The binder covered a surface of the target, a helicase domain protein from Flavobacteriaceae, made up of a strand available for backbone pairing, a mostly hydrophobic patch beside it, and a rim of loops and helices carrying several acidic side chains.

Target sequence: MNKTQLHKIAENYFDQQGWEAFPFQKKTWDAFLAGKHGLLNAPTGSGKTYALWVAVVLDYIKKHPDYKKKPKKGLKAIWITPLRSLSQEIAQASQRFVDGIDLPFTVGIRSGDTSTKERTAQRKSMPDLLITTPESLHLLLGSKDHAKIFKDCQAIIIDEWHELLGTKRGVQMELGISRLLGLSKNIRVWGN

Starting design, a 92-residue minibinder: NPEIERQIRMVKKGLRALKDIPPKERRYIKRELKEIEEDHGDSDKSIRKRLRRLLKITNREFAKYVIRLAKRAGNHNLLKGDFVFVNALDDQ

Backbone model:
Amino acid sequence: MNKTQLHKIAENYFDQQGWEAFPFQKKTWDAFLAGKHGLLNAPTGSGKTYALWVAVVLDYIKKHPDYKKKPKKGLKAIWITPLRSLSQEIAQASQRFVDGIDLPFTVGIRSGDTSTKERTAQRKSMPDLLITTPESLHLLLGSKDHAKIFKDCQAIIIDEWHELLGTKRGVQMELGISRLLGLSKNIRVWGN
Amino acid sequence: NPEIERQIRMVKKGLRALKDIPPKERRYIKRELKEIEEDHGDSDKSIRKRLRRLLKITNREFAKYVIRLAKRAGNHNLLKGDFVFVNALDDQ
């Protein structure tokens, strides 16, 4: 599947919403599909979810052309956010996209507000996108299953990186990023 | 202008977060931010151009930081030439 065909999958969803994809979204898609790491400067409400998560989804489709018949479940991306209040919005937008293209992916949140029951379920069957915090990621990386969970993860998205790196939470996130870089060979790092 | 204010905050927070910015550039960023905030009648276009230069410095230093983490982790797929900067404001 070539770049034009991959773009059309996302653009068809956007057309159904009455949207036109922005050049910065397409540029992000192409950079990610080319295996590049990056930094996206896009304000809140600009559609950055559709730049970053869509890039991960299109990369999956490129690698798995039979994605509708035989979807391969498991963690594809980790979205690290400093603000728990934004997690629901990111999760909802991300889930609507995969639903809208008939891809049976799930999006989950793991933070201090996540129940023990849900955390246990996630360890056994990870969502395809996990939206989490530095603290929750650190704990998950400490589990006995961590290598299996993260080995095929394709993306780390560091949302609001400037809010995190200059803080105590940033030290924890740095350790988490370093461990993920050691666990997954093809992982791409994107800041926002 | 709300977008200018957002970019000022991004530069300030990046300056605080990025410990390895060379002292000369750190002083340059601080001076530029002070002048922008004191607003001597500069147009929004002129202010955005100055902020773009400051963001280039913080973006470069973030990329260096990520590359250093990858090297320490033994992940050699992260090369300097494979790091891209995408700016939504360039869509205009």

Binder residues 82 to 88 paired with the target strand from His37 to Asn41. The binder's third helix lay across target Leu39, Glu174, Leu181 and Val189, while its first helix reached target Pro43 and His162.

Every structure and binding effect described here was computed, not measured. Each mutant was built on and compared with the template, meaning the best design up to that point.

## Mutant 1: G14A

G14A was favored by the calculation and became the template. In the binder's first helix, Gly14 had only grazed target Trp161 and His162, whereas alanine packed against Trp161. The added methyl probably filled a small gap, and alanine also suits a helix better than glycine does.

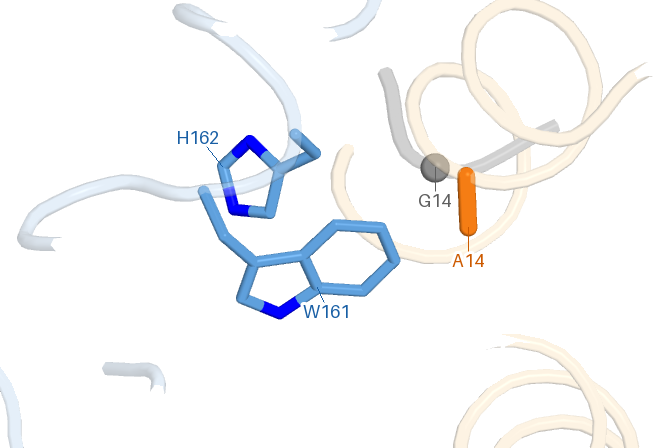
G14A near target Trp161 and His162, with the old side chain gray, the new one orange and target residues blue. In every panel, a dashed line is a polar contact in that particular model; some don't hold up in repeat predictions, and the text doesn't count them.

## Mutant 2: A17M, V66I, D82Q

The calculation disfavored A17M with V66I and D82Q. In a binder loop, Met17 kept target Leu165 but traded His162 for Gly166, and binder Ile66 still met target Val189. On the binder strand, Gln82 retained backbone pairing but lost the salt bridge to target Lys36, a plausible cost that was not tested alone.

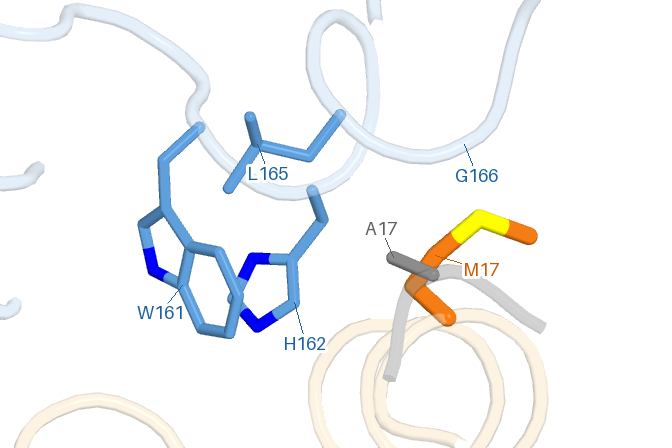
A17M among target Trp161, His162, Leu165 and Gly166.

## Mutant 3: L69R, N75Q, V86I

Together, L69R, N75Q and V86I were strongly disfavored. Binder Arg69 exchanged packing against target Glu174 and Ile177 for a salt bridge to Glu174. Binder Gln75 lost asparagine's hydrogen bonds to the target backbone at Leu181 and Ser184, while Ile86 added target Lys27 and Thr28. The new contacts apparently could not replace the old ones.

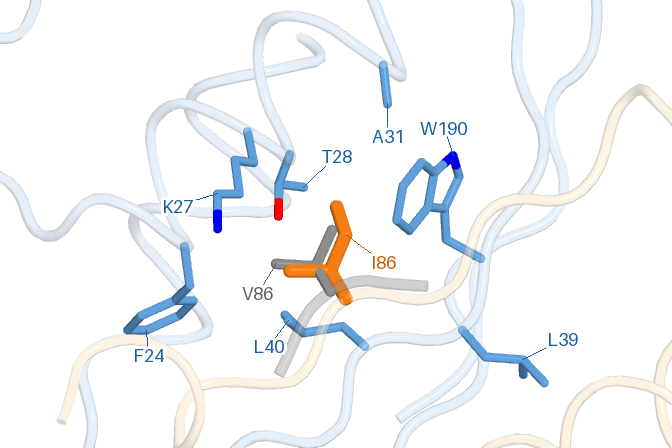
V86I with target Phe24, Lys27, Thr28, Leu40 and Trp190.

## Mutant 4: V66M

V66M made no clear difference and was not kept. From the binder's third helix, methionine touched target Val189 as valine had and also reached Ile177, suggesting room for a longer hydrophobic side chain but little reward.

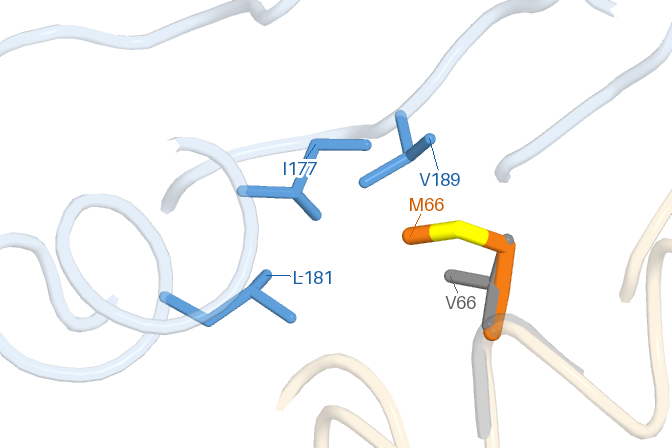
V66M beside target Ile177, Leu181 and Val189.

## Mutant 5: N75E, V84S, V86Y

The combination of N75E, V84S and V86Y was heavily disfavored. Binder Glu75 lost the hydrogen bonds to the target backbone, as expected of a side chain unable to donate them. On the binder strand, Ser84 gave up packing with target Ala31 and Lys36, and Tyr86 left target Phe24 and Leu40 for Lys27, Thr28 and Ala31. Tyrosine may have been too large for valine's niche, although strand pairing survived.

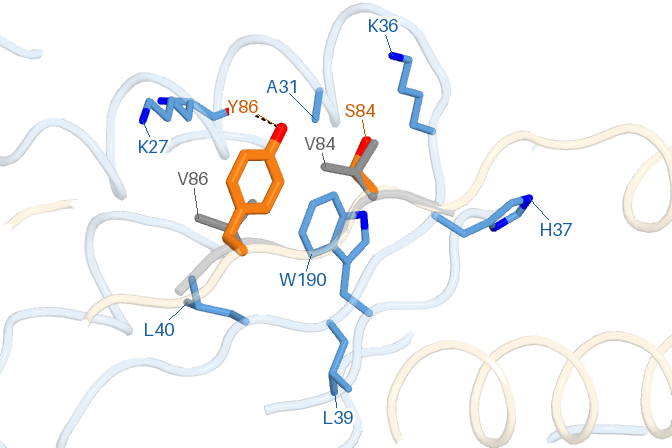
V86Y and V84S near target Lys27, Ala31, Lys36, Leu40 and Trp190.

## Mutant 6: L18I, R72I, N75E

L18I, R72I and N75E were disfavored as a set. Binder Ile18 barely reached target Trp161, where leucine had packed, and Ile72 could not keep the salt bridge to target Glu174. Binder Glu75 again lacked asparagine's hydrogen bonds. Each swap removed something, so none could be singled out.

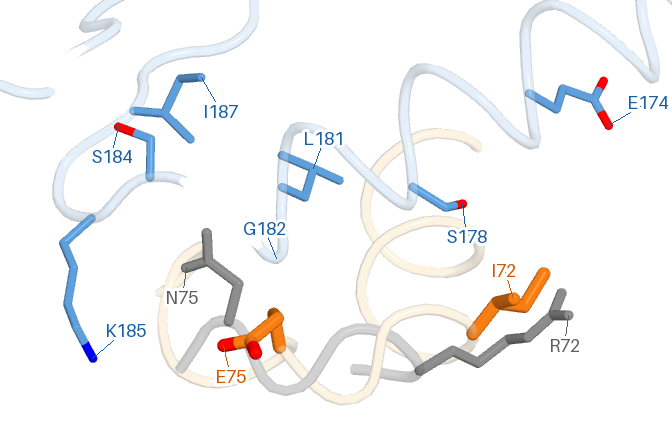
N75E and R72I with target Glu174, Ser178, Leu181 and Ser184.

## Mutant 7: M10F

The calculation was indifferent to M10F, so the template stayed. Binder Met10 had only brushed target Asn41 and His162, while phenylalanine rested against Trp161 and His162. Binder Asn87 lost its hydrogen bond to target Asn41, which may have offset that gain.

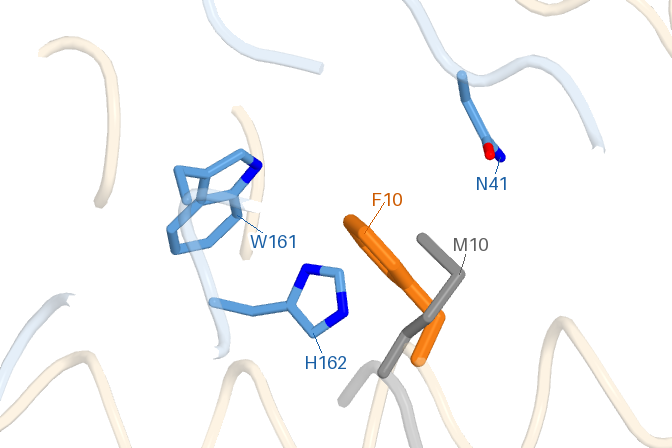
M10F near target Asn41, Trp161 and His162.

## Mutant 8: A88Y

A88Y came out level with the template. Just past the binder strand, tyrosine preserved alanine's contacts with target Phe24, Asn41 and Ala42 and added Pro43. The position seemed to accept bulk without needing it.

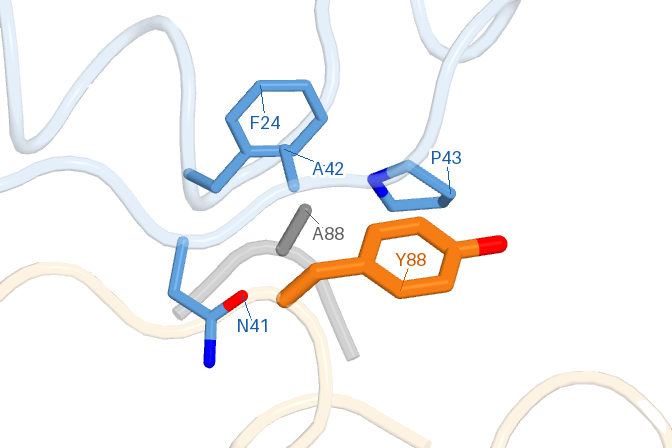
A88Y beside target Phe24, Asn41, Ala42 and Pro43.

## Mutant 9: A14S, Y65D, A70E

A14S, Y65D and A70E together were strongly disfavored by the calculation. Binder Tyr65 had lain against target Leu165 and hydrogen-bonded to Glu174. Aspartate did neither and put a negative charge beside that glutamate, probably the main cost. Binder Ser14 also loosened contact with target Trp161, and a new hydrogen bond from binder Glu70 to target His37 did not rescue the mutant.

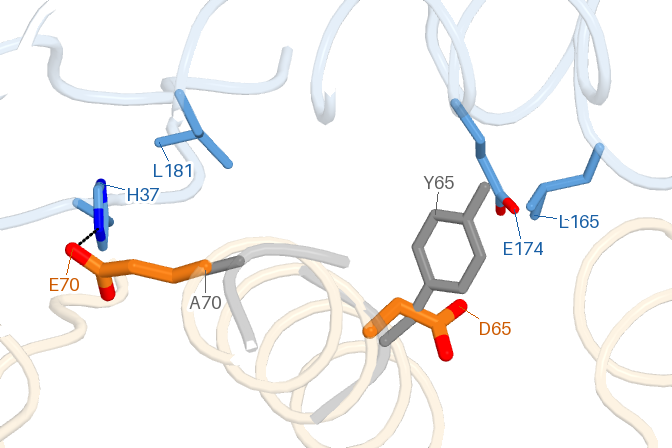
Y65D and A70E with target His37, Leu165, Glu174 and Leu181.

## Mutant 10: D91E

D91E was neither favored nor disfavored. Near the binder's C-terminus, glutamate reproduced aspartate's packing against target Pro23 and Phe24 and its hydrogen bond to the Phe24 backbone.

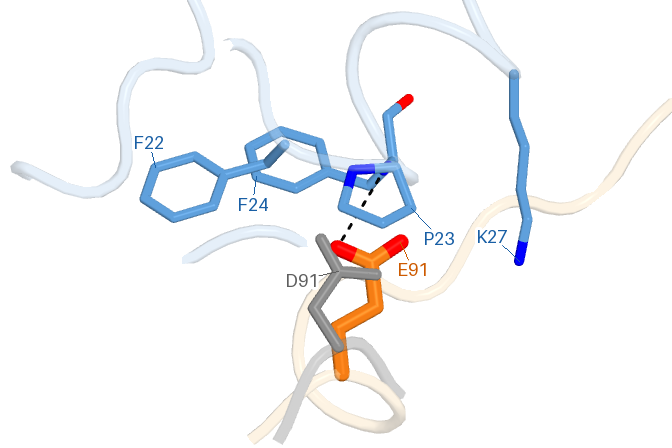
D91E near target Phe22, Pro23, Phe24 and Lys27.

## Mutant 11: L89M

L89M left the prediction essentially unchanged. Leu89, in the binder's tail, had scarcely touched target Asn41, and methionine found no lasting contact, so little seemed to be at stake.

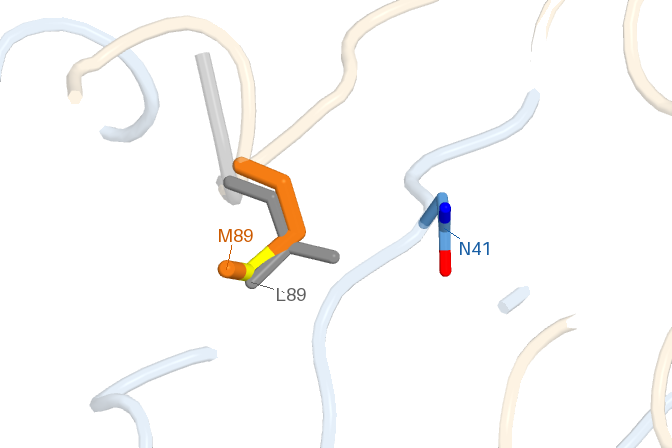
L89M and target Asn41.

## Mutant 12: D91N

With D91N, the calculation showed no preference. Binder Asn91 lost the hydrogen bond to target Phe24 and only skimmed Pro23, which suggested that aspartate's contacts were dispensable.

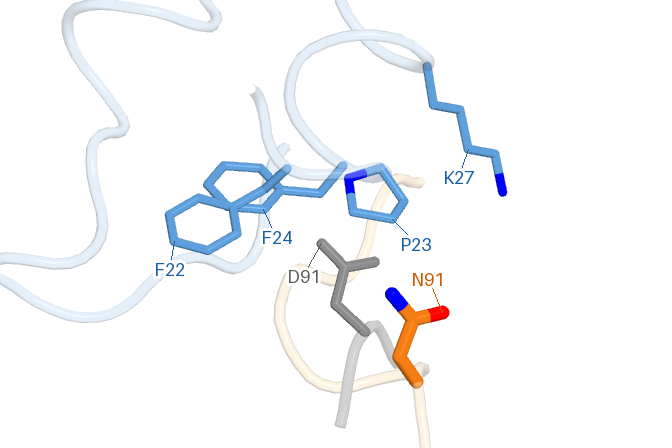
D91N beside target Phe22, Pro23, Phe24 and Lys27.

## Mutant 13: D91K

The charge reversal D91K was also neutral in effect. Lysine let go of target Pro23 and Phe24 and settled nowhere else. An acid, an amide and a base had all fared alike, so this binder position probably contributed little, and Asp91 stayed.

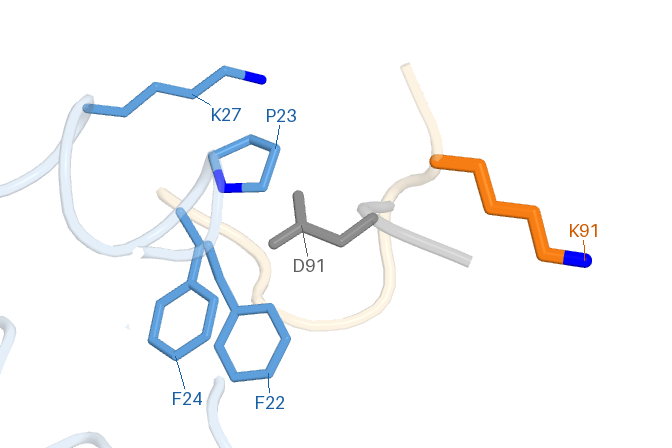
D91K with target Phe22, Pro23, Phe24 and Lys27.

## Mutant 14: L69E

L69E was disfavored by the calculation. In the binder's third helix, glutamate lost leucine's packing against target Glu174 and Ile177, and binder Tyr65 and Arg72 lost their polar bonds to Glu174. Repulsion may have contributed, but lost hydrophobic packing would also fit the earlier mutant containing L69R.

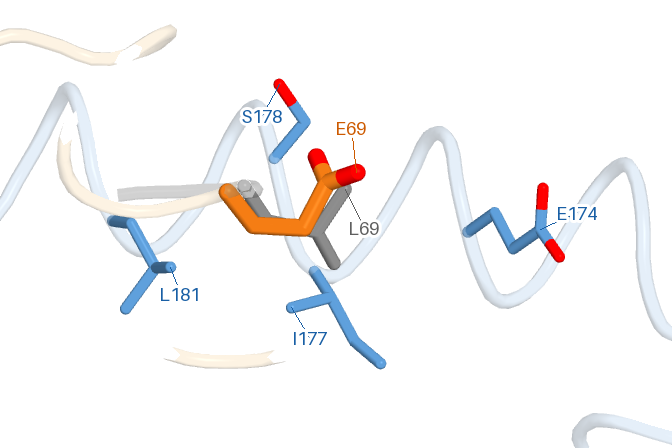
L69E among target Glu174, Ile177, Ser178 and Leu181.

## Mutant 15: A17V, V86I, D91Y

The mutant carrying A17V, V86I and D91Y was disfavored. Binder Val17 traded target His162 for Gly166, Ile86 again added target Lys27 and Thr28, and Tyr91 lost the hydrogen bond to target Phe24. Given the tolerance at position 91, V86I was a reasonable suspect, though the contacts offered no clear cause.

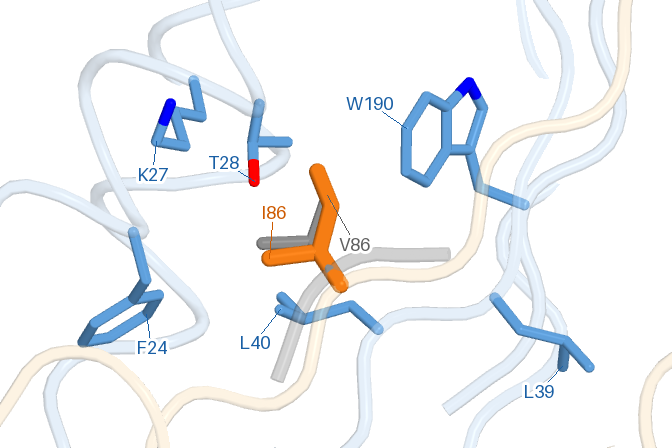
V86I near target Phe24, Lys27, Thr28, Leu40 and Trp190.

## Mutant 16: M10F, A17V, V84G

M10F, A17V and V84G were jointly favored, and all three entered the template. Binder Phe10 now lay against target Asn41, Ala42 and Pro43, while Val17 kept target His162 but left Leu165. Binder Gly84 lost packing with target Ala31 and Lys36 yet held its backbone pairing. Elsewhere, binder Lys13 gained a salt bridge to target Glu160, and Ala14 lost target Trp161. The ring's new placement may have helped, but M10F alone had been neutral, so the credit belonged to the combination.

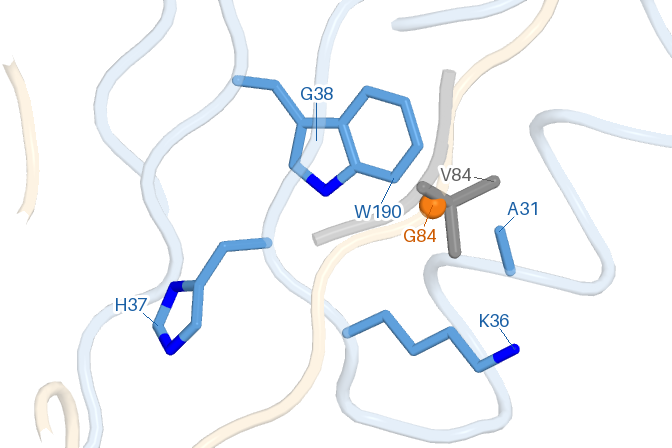
V84G with target Ala31, Lys36, His37, Gly38 and Trp190.

## Mutant 17: K13R, V66I, G81D

K13R, V66I and G81D roughly tied with the new template and were not kept. Binder Arg13 exchanged the salt bridge to target Glu160 for a hydrogen bond to His162, and Ile66 stayed on target Val189. Binder Asp81 gained a backbone hydrogen bond to target Lys36, while Phe10 lost target Ala42 and Pro43. The gains and losses may have canceled.

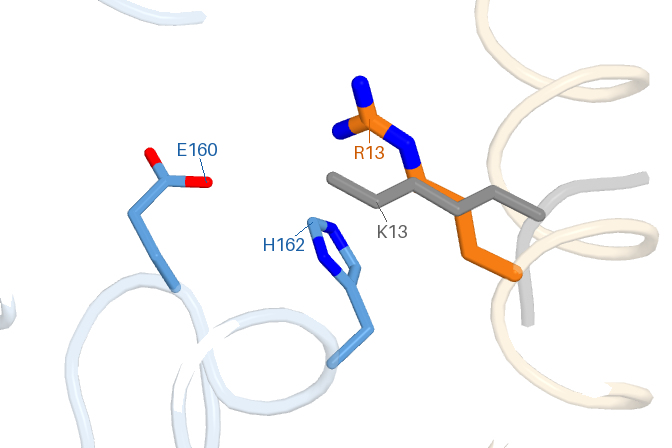
K13R near target Glu160 and His162, with the old binder superimposed on the new pose.

## The resulting design

The best design overall was mutant 16, carrying M10F, G14A, A17V and V84G. The calculation favored it over the start and predicted its interface with confidence.

Final sequence: NPEIERQIRFVKKALRVLKDIPPKERRYIKRELKEIEEDHGDSDKSIRKRLRRLLKITNREFAKYVIRLAKRAGNHNLLKGDFGFVNALDDQ

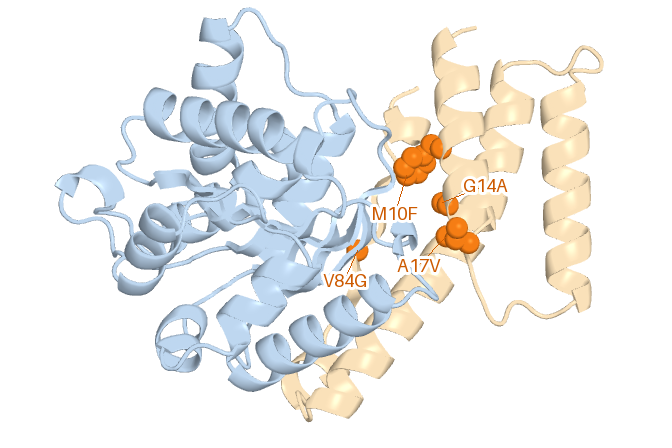
The whole final complex, with the target pale blue, the binder pale orange and side chains that differ from the start as orange spheres.

## What this target wanted

The predictions favored a binder strand paired with target His37, Leu39 and Asn41, with a compact valine at binder position 86 against target Phe24, Leu40 and Trp190. Position 84 could pair without a side chain. Along the binder's third helix, they favored aromatic Phe62 and Tyr65 and hydrophobic residues at 66 and 69, with an arginine near target Glu174. Just beyond, binder Asn75 bonded to the target backbone. Phe62 was never varied, so its role rested on contacts alone.

In and just after the binder's first helix, small nonpolar residues at 14 and 17 and an aromatic at 10 did best, though only Ala14 improved the prediction as a single swap. Tail positions 88, 89 and 91 tolerated single swaps without benefit.

The predictions argued against acids at binder positions 65 and 69, next to target Glu174, and against replacing binder Asn75 or enlarging Val86. Of those warnings, only the one for position 69 came from an isolated swap.